Editing a minibinder against FMN-dependent NADH:quinone oxidoreductase

The target is FMN-dependent NADH:quinone oxidoreductase.

Target sequence: MKILQVNSSARNFANGVGSVSSQLAGELVARLRDGEPTASVVVRDLARTPHPVLDEAALQALFTPADQRTPAQAERVALDDALIAEIQAADVVVIAAPMFNFGITAQLKNWIDAIARAKVTFQYTANGPEGLLKGKRVHVVLTRGGVYRDQASDNQVPYLRQVLGFLGMTDVEFIYAERQGMGPEASAQGVAEAREQIAALLQLGTATA

Starting binder sequence: GPSYLANLTPEEREIAEEKAVERFNKMPNGYNDLQGSLAKFQQFYQYIKELQRDEPDMSQEEFEAKLDEFLEKLRKQ

The predicted pose of the binder on its target:
Amino acid sequence: MKILQVNSSARNFANGVGSVSSQLAGELVARLRDGEPTASVVVRDLARTPHPVLDEAALQALFTPADQRTPAQAERVALDDALIAEIQAADVVVIAAPMFNFGITAQLKNWIDAIARAKVTFQYTANGPEGLLKGKRVHVVLTRGGVYRDQASDNQVPYLRQVLGFLGMTDVEFIYAERQGMGPEASAQGVAEAREQIAALLQLGTATA
Amino acid sequence: GPSYLANLTPEEREIAEEKAVERFNKMPNGYNDLQGSLAKFQQFYQYIKELQRDEPDMSQEEFEAKLDEFLEKLRKQ
């Protein structure tokens, strides 16, 4: 089993301090590894190694045939290719997705833009679009300052279901750590609830193994 | 020969549609605007259905030429 952990917070997580979403994603990954001795983990930390924005130069690089690219264009495409290779190889994807300004982070959006590649991660058939990132189990660890679960104001969940689903990732589960901005007691309760969701998720997995 | 679309069996029609969709997939669309790409695909597929309905008397060469012309129009949008 190959696990890809994508940390998309603007904040680092190190030595038990920093991004709650990265912390909880790491805990889920650690528990998945404990249940699967042969599991390998790749960590894509977008806080430490941010991915460049999809700008006009990046589009030009992608539109240029590979044998006609300048070295700078080839280098940019290679950065995107590395992200695609990581997710293509993964059986399980764990995304740390904090809410920043009511949506996903710019870091996560840059990652999404990089992996959406025609004829590589999606294509068209006579029956319509087909996502090529198939057979993947996706866990998204959502953190938010307030409470947004199952409300119309949640702009992370519908967006992530839509874009991941288009790419073929239709088995997506969300783990909620809410109330992170409502004081220490509320924050601790939000984290505890997320840990309960992780435990429940793993009980279902062990029952079907 | 003439009337190519009118004379396809159901199996031949499926193959012709698959080949037409592969022409769309070969269009340079390496950008990641998923919504725009989907909209172009929907226009192209509807155009195939319109040709089948409205111009069944064209040759295979004419059909493929019309597909390439339409794809070039989509590429320039």

Nothing here is measured in a lab: the structures and the effect of each edit are computer predictions.

Round 1 makes Leu34Trp. Predicted affinity is lower than for the template, meaning the best design so far, here the starting binder. Leu34, in the binder's second helix, rests against target Ala116, Phe122 and Phe166. The variant has no reliable bound pose, so its new contacts are unknown. Tryptophan is also hydrophobic, but its broad, rigid ring may not fit this patch. The template keeps leucine.

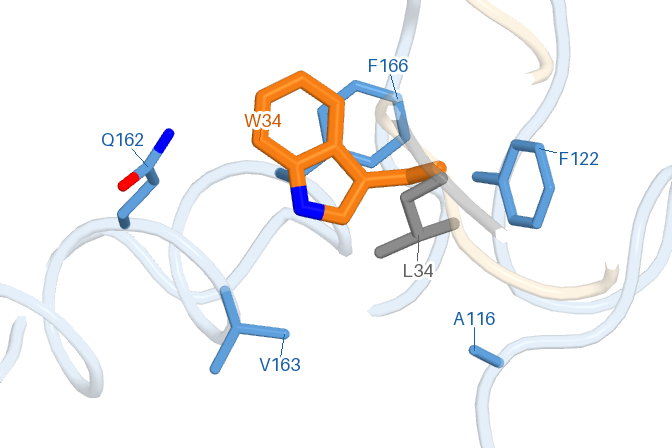
Leu34Trp laid onto the template's pose, with the old side chain gray, the new one orange and target residues, including Ala116, Phe122 and Phe166, blue. The close-ups each come from a single predicted structure, whose polar contacts are dashed; only those that persist from model to model count as bonds in the text.

Round 2 makes Tyr31Phe, which is predicted to give a poorer binder than the template. Tyr31 lies in the loop between the binder's first two helices and touches target Phe63. Phenylalanine keeps the ring and removes only the hydroxyl, yet the model can no longer place the binder with confidence. The hydroxyl appears to matter, and tyrosine stays.

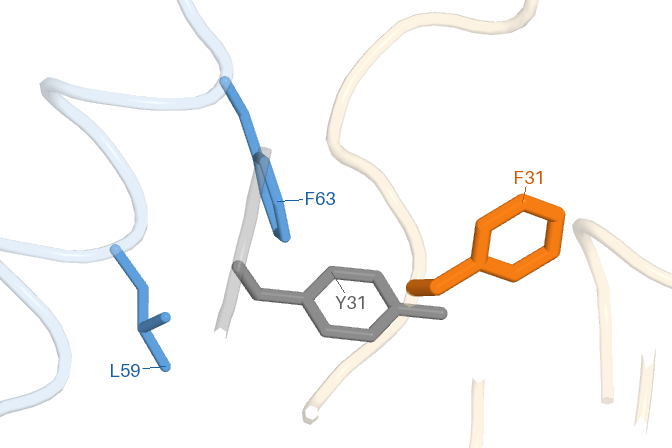
Tyr31Phe laid onto the template's pose, near target Leu59 and Phe63.

Round 3 makes Asn29Asp + Asn32Phe + Leu34Ala, and this binder is expected to hold the target more loosely. In the template's loop, Asn29 only brushes target Phe63, and Asn32 grazes target Leu54. The variant's pose is uncertain. Alanine at binder position 34 would give up most of leucine's hydrophobic surface, a plausible cost, but the three effects cannot be separated. None of the edits is kept.

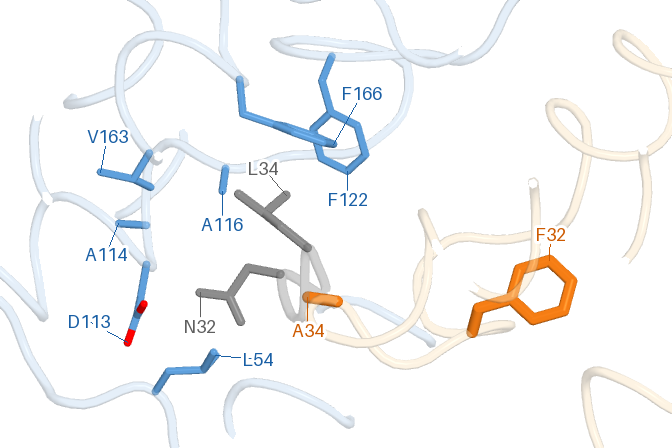
Leu34Ala and Asn32Phe laid onto the template's pose, near target Leu54, Ala116, Phe122 and Phe166.

Round 4 makes Phe24Met, flagged by the prediction as probably binding more loosely than the template. Phe24, in the binder's first helix, leans on target Tyr124. With methionine, no dependable pose emerges. A flexible chain may support the target's tyrosine less well than a flat aromatic ring does. Phe24 remains.

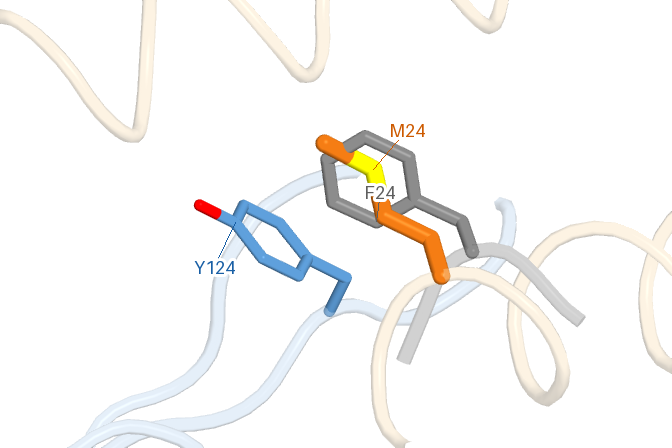
Phe24Met beside target Tyr124.

Round 5 makes Asn32Arg, whose predicted effect is to weaken binding. The template's Asn32 has only a glancing contact with target Leu54, and the variant cannot be placed reliably. A positive charge may be unwelcome beside that nonpolar side chain. The edit is dropped.

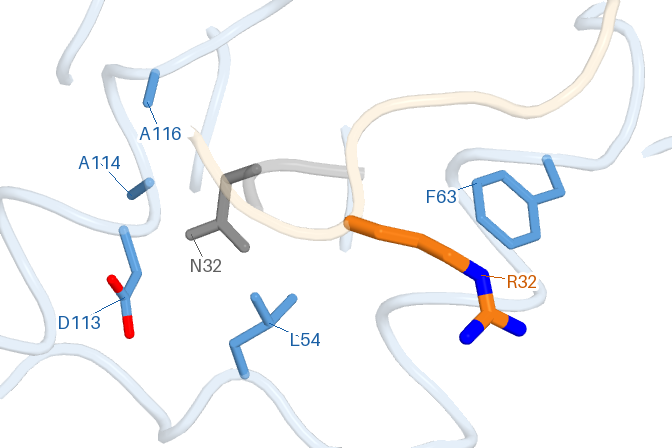
Asn32Arg laid onto the template's pose, near target Leu54, Phe63 and Asp113.

Round 6 makes Val21Phe + Gly30Tyr + Leu34Met, which in this model appears to leave the binder worse at binding. Val21, in the first helix, sits against target Tyr124, Thr125 and Ala126, while the binder's loop residue Gly30 has no lasting contact. Two small residues become bulky rings and a branched leucine becomes a flexible chain. Crowding is possible, but without a trustworthy pose the cause stays open. The template is unchanged.

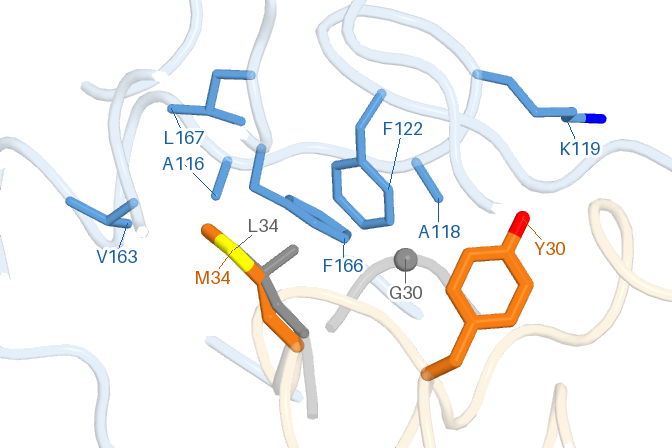
Leu34Met and Gly30Tyr near target Ala116, Ala118, Lys119, Phe122 and Phe166.

Round 7 makes Asn32Trp. Predicted affinity is far higher than the template's. Asparagine grazes target Leu54, whereas tryptophan makes no consistent target contact at all. The gains appear nearby: binder Tyr31 now meets target Leu54 and Leu59, and binder Ser37 meets target Phe122. The large ring may help indirectly, by shaping the loop so that other residues sit better. This variant becomes the template.

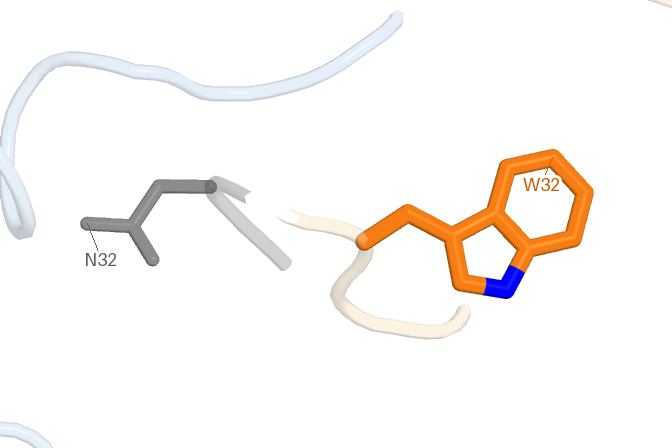
Asn32Trp with the old binder laid onto the new pose, and no target residue near enough to draw.

Round 8 makes Asn29Asp, which is predicted to give a much poorer binder than the template. Binder Asn29 lightly touches target Leu62, Phe63 and Lys119, and the variant has no convincing pose. Aspartate is nearly the same size but carries a negative charge, which may be awkward so close to nonpolar residues in this version of the loop. The edit is set aside.

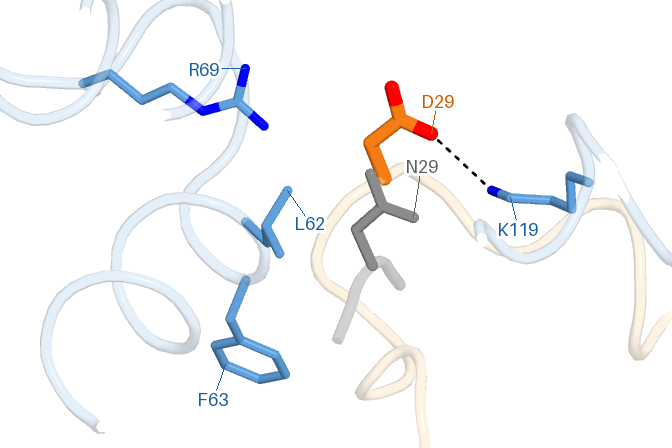
Asn29Asp near target Leu62, Phe63, Arg69 and Lys119.

Round 9 makes Asn25Ser, and this binder is expected to hold the target far more loosely. Asn25, in the first helix, lies against target Tyr124 and hydrogen bonds to that residue's backbone, while its own backbone bonds to target Lys119. The variant's placement is unresolved. Serine can form hydrogen bonds too, but it is shorter and may not span the gap. Asn25 stays.

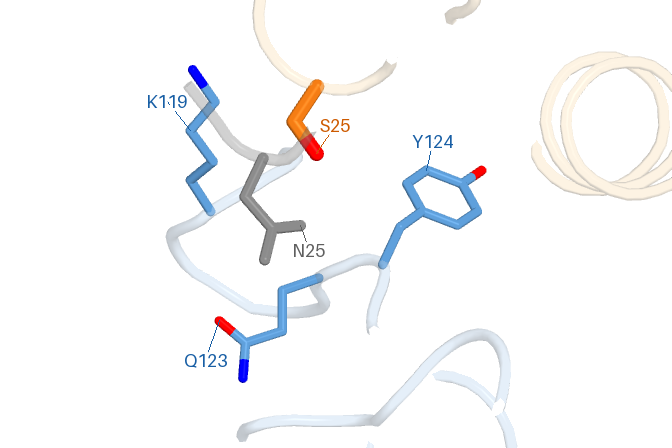
Asn25Ser near target Lys119, Gln123 and Tyr124.

Round 10 makes Glu17Lys + Pro28Met + Asn29Asp, flagged by the prediction as probably binding more tightly than the template. In the first helix, position 17 loses a faint contact with target Ala126 and position 28 gains one with target Ala118. Binder Asp29 settles against target Lys119, a suitable pairing of opposite charges. The loop also rearranges: binder Tyr31 leaves target Leu54, Leu59 and Leu62 and forms a backbone-to-backbone hydrogen bond with target Ala118, while binder Trp32 takes over the first two of those leucines.

Since Asn29Asp alone fares badly, its effect evidently depends on its company. Replacing the rigid proline may free the loop to accommodate it, though no variant isolates that idea. All three edits enter the template.

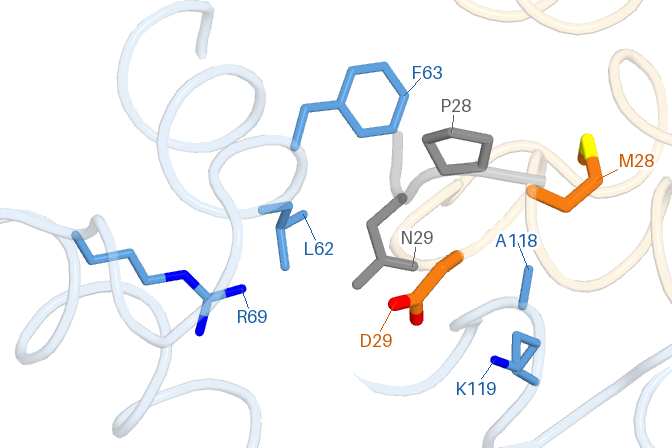
Asn29Asp and Pro28Met near target Leu62, Phe63, Ala118 and Lys119.

Round 11 makes Gly30Phe, whose predicted effect is to weaken binding greatly. Binder Gly30 now skims target Leu62, Phe63, Arg117 and Ala118. With phenylalanine, the model finds no secure pose. Glycine fits tight spaces and allows backbone angles that other residues resist, and either property could matter here. The template keeps it.

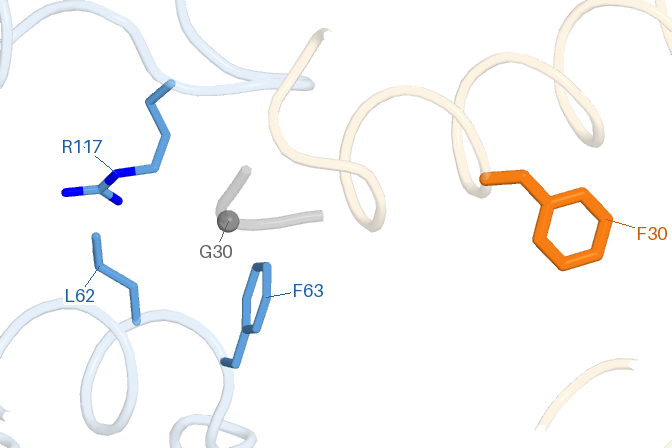
Gly30Phe laid onto the template's pose, near target Leu62, Phe63 and Arg117.

Round 12 makes Tyr31Trp + Leu34Lys + Leu38Ala, which in this model appears to leave the binder far worse at binding. The template's Leu34 nestles among target Ala116, Phe122, Phe166 and Leu167, and its Leu38, one helical turn along, covers target Tyr124, Pro129 and Phe166. The variant's contacts cannot be read with confidence. A charge in the hydrophobic patch, a shortened neighbour and a larger ring beside target Phe63 could each contribute. All three edits are discarded.

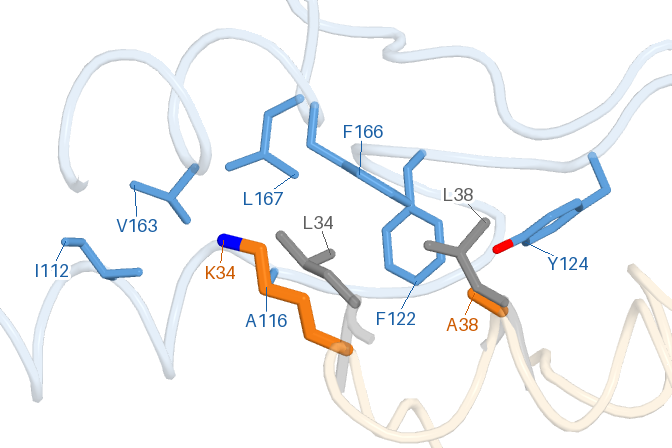
Leu34Lys and Leu38Ala laid onto the template's pose, near target Ala116, Phe122, Tyr124, Phe166 and Leu167.

Round 13 makes Tyr31Phe on the current template. Predicted affinity is lower. Like the tyrosine, binder Phe31 touches target Phe63 and keeps the backbone hydrogen bond with target Ala118, so the contacts do not explain the loss. The hydroxyl is nevertheless preferred on two different templates, and Tyr31 stays.

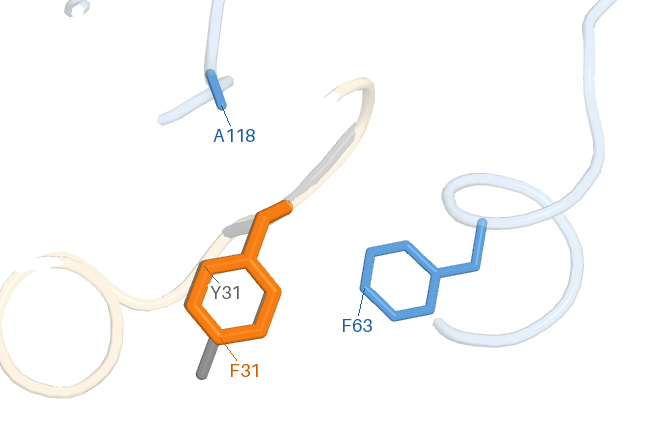
Tyr31Phe beside target Phe63 and Ala118.

Round 14 makes Val21Trp + Phe41Met + Tyr45Ala, which is predicted to give a much poorer binder than the template. Binder Val21 lies along target Tyr124, Thr125 and Ala126. In the second helix, Phe41 also presses on target Tyr124, while Tyr45 no longer has its starting contacts with target Ala126. No reliable pose results. Tryptophan may crowd the target's tyrosine while methionine deprives it of an aromatic partner, but no single edit can be blamed. The template stands.

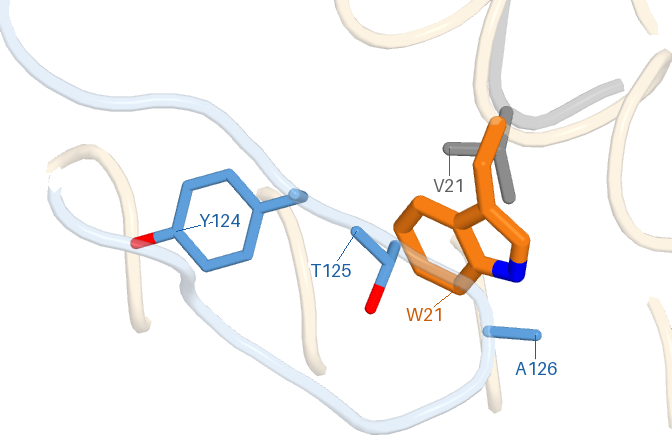
Val21Trp near target Tyr124, Thr125 and Ala126.

Round 15 makes Gly30Asn, and this binder is expected to hold the target far more loosely. Asparagine makes firmer contact with target Phe63 than glycine does, and binder Met28 gains packing against target Ala118, Phe122 and Tyr124. However, two hydrogen bonds to the target's backbone disappear, from binder Tyr31 to Ala118 and from binder Arg75 to Phe63. Binder Ser37 also leaves target Phe122. Even a modest side chain seems to displace the loop, at a cost the added packing does not repay. Gly30 remains.

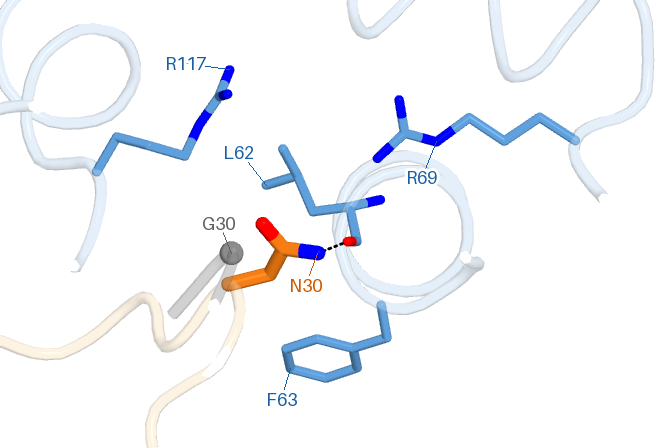
Gly30Asn near target Leu62, Phe63, Arg69 and Arg117.

Round 16 makes Tyr45Met, flagged by the prediction as probably binding more tightly than the template. Neither side chain at this second-helix position touches the target consistently. Elsewhere, binder Lys17 replaces Val21 against target Ala126. That exchange suggests a small shift in how the helices sit, but does not clearly account for the gain. The edit is carried forward.

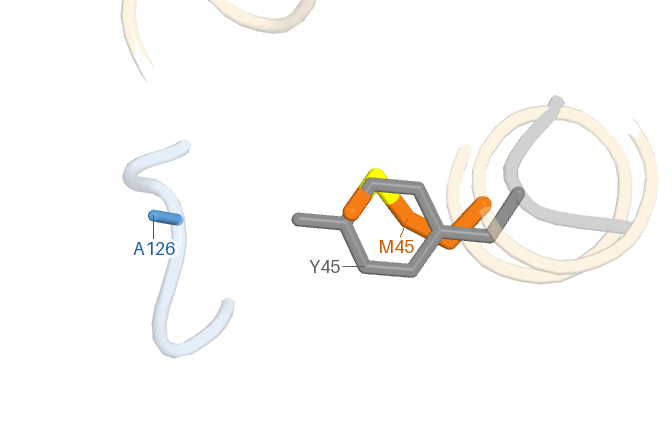
Tyr45Met near target Ala126.

The best design overall carries Glu17Lys + Pro28Met + Asn29Asp + Asn32Trp + Tyr45Met. It is predicted to bind far better than the starting binder, and its interface is modelled with confidence.

Final binder sequence: GPSYLANLTPEEREIAKEKAVERFNKMMDGYWDLQGSLAKFQQFMQYIKELQRDEPDMSQEEFEAKLDEFLEKLRKQ

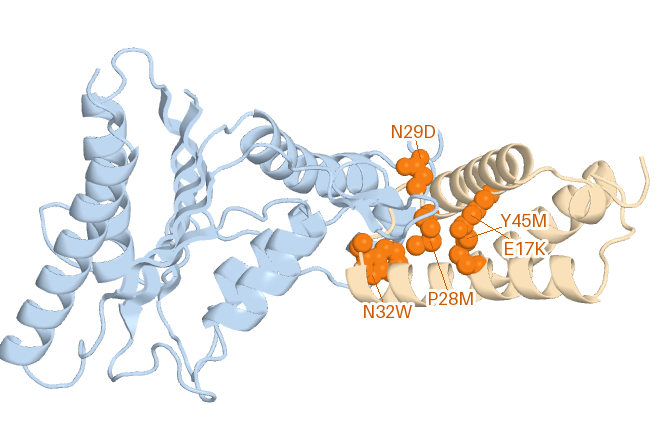
The whole final complex, with the target pale blue, the binder pale orange and side chains that differ from the start as orange spheres.

The predictions favor a binder that surrounds target Tyr124. That means a compact Val21, aromatic rings at Phe24 and Phe41, and hydrogen bonds from Asn25, Ser37 and the backbone of Leu38. They also favor leucine at binder position 34, against the hydrophobic patch of target Ala116, Phe122, Phe166 and Leu167. Every variant that replaces it fares worse, although only tryptophan is tested alone.

In the binder's loop, the preferred residues are Gly30 and Tyr31, whose backbones bond to target Ala118, and the large aromatic Trp32, which ends up against target Leu54, Leu59 and Phe63. Binder Tyr31 and, from the third helix, Arg75 also engage that phenylalanine. Binder Asp29 suits target Lys119, but is favored only in the company of Lys17 and Met28. Methionine is preferred to tyrosine at binder position 45, apparently for indirect reasons.

On the binder, the predictions argue against adding a side chain at position 30, removing the hydroxyl at 31, placing arginine at 32, enlarging Leu34 to tryptophan, shortening Asn25 or giving up the ring of Phe24.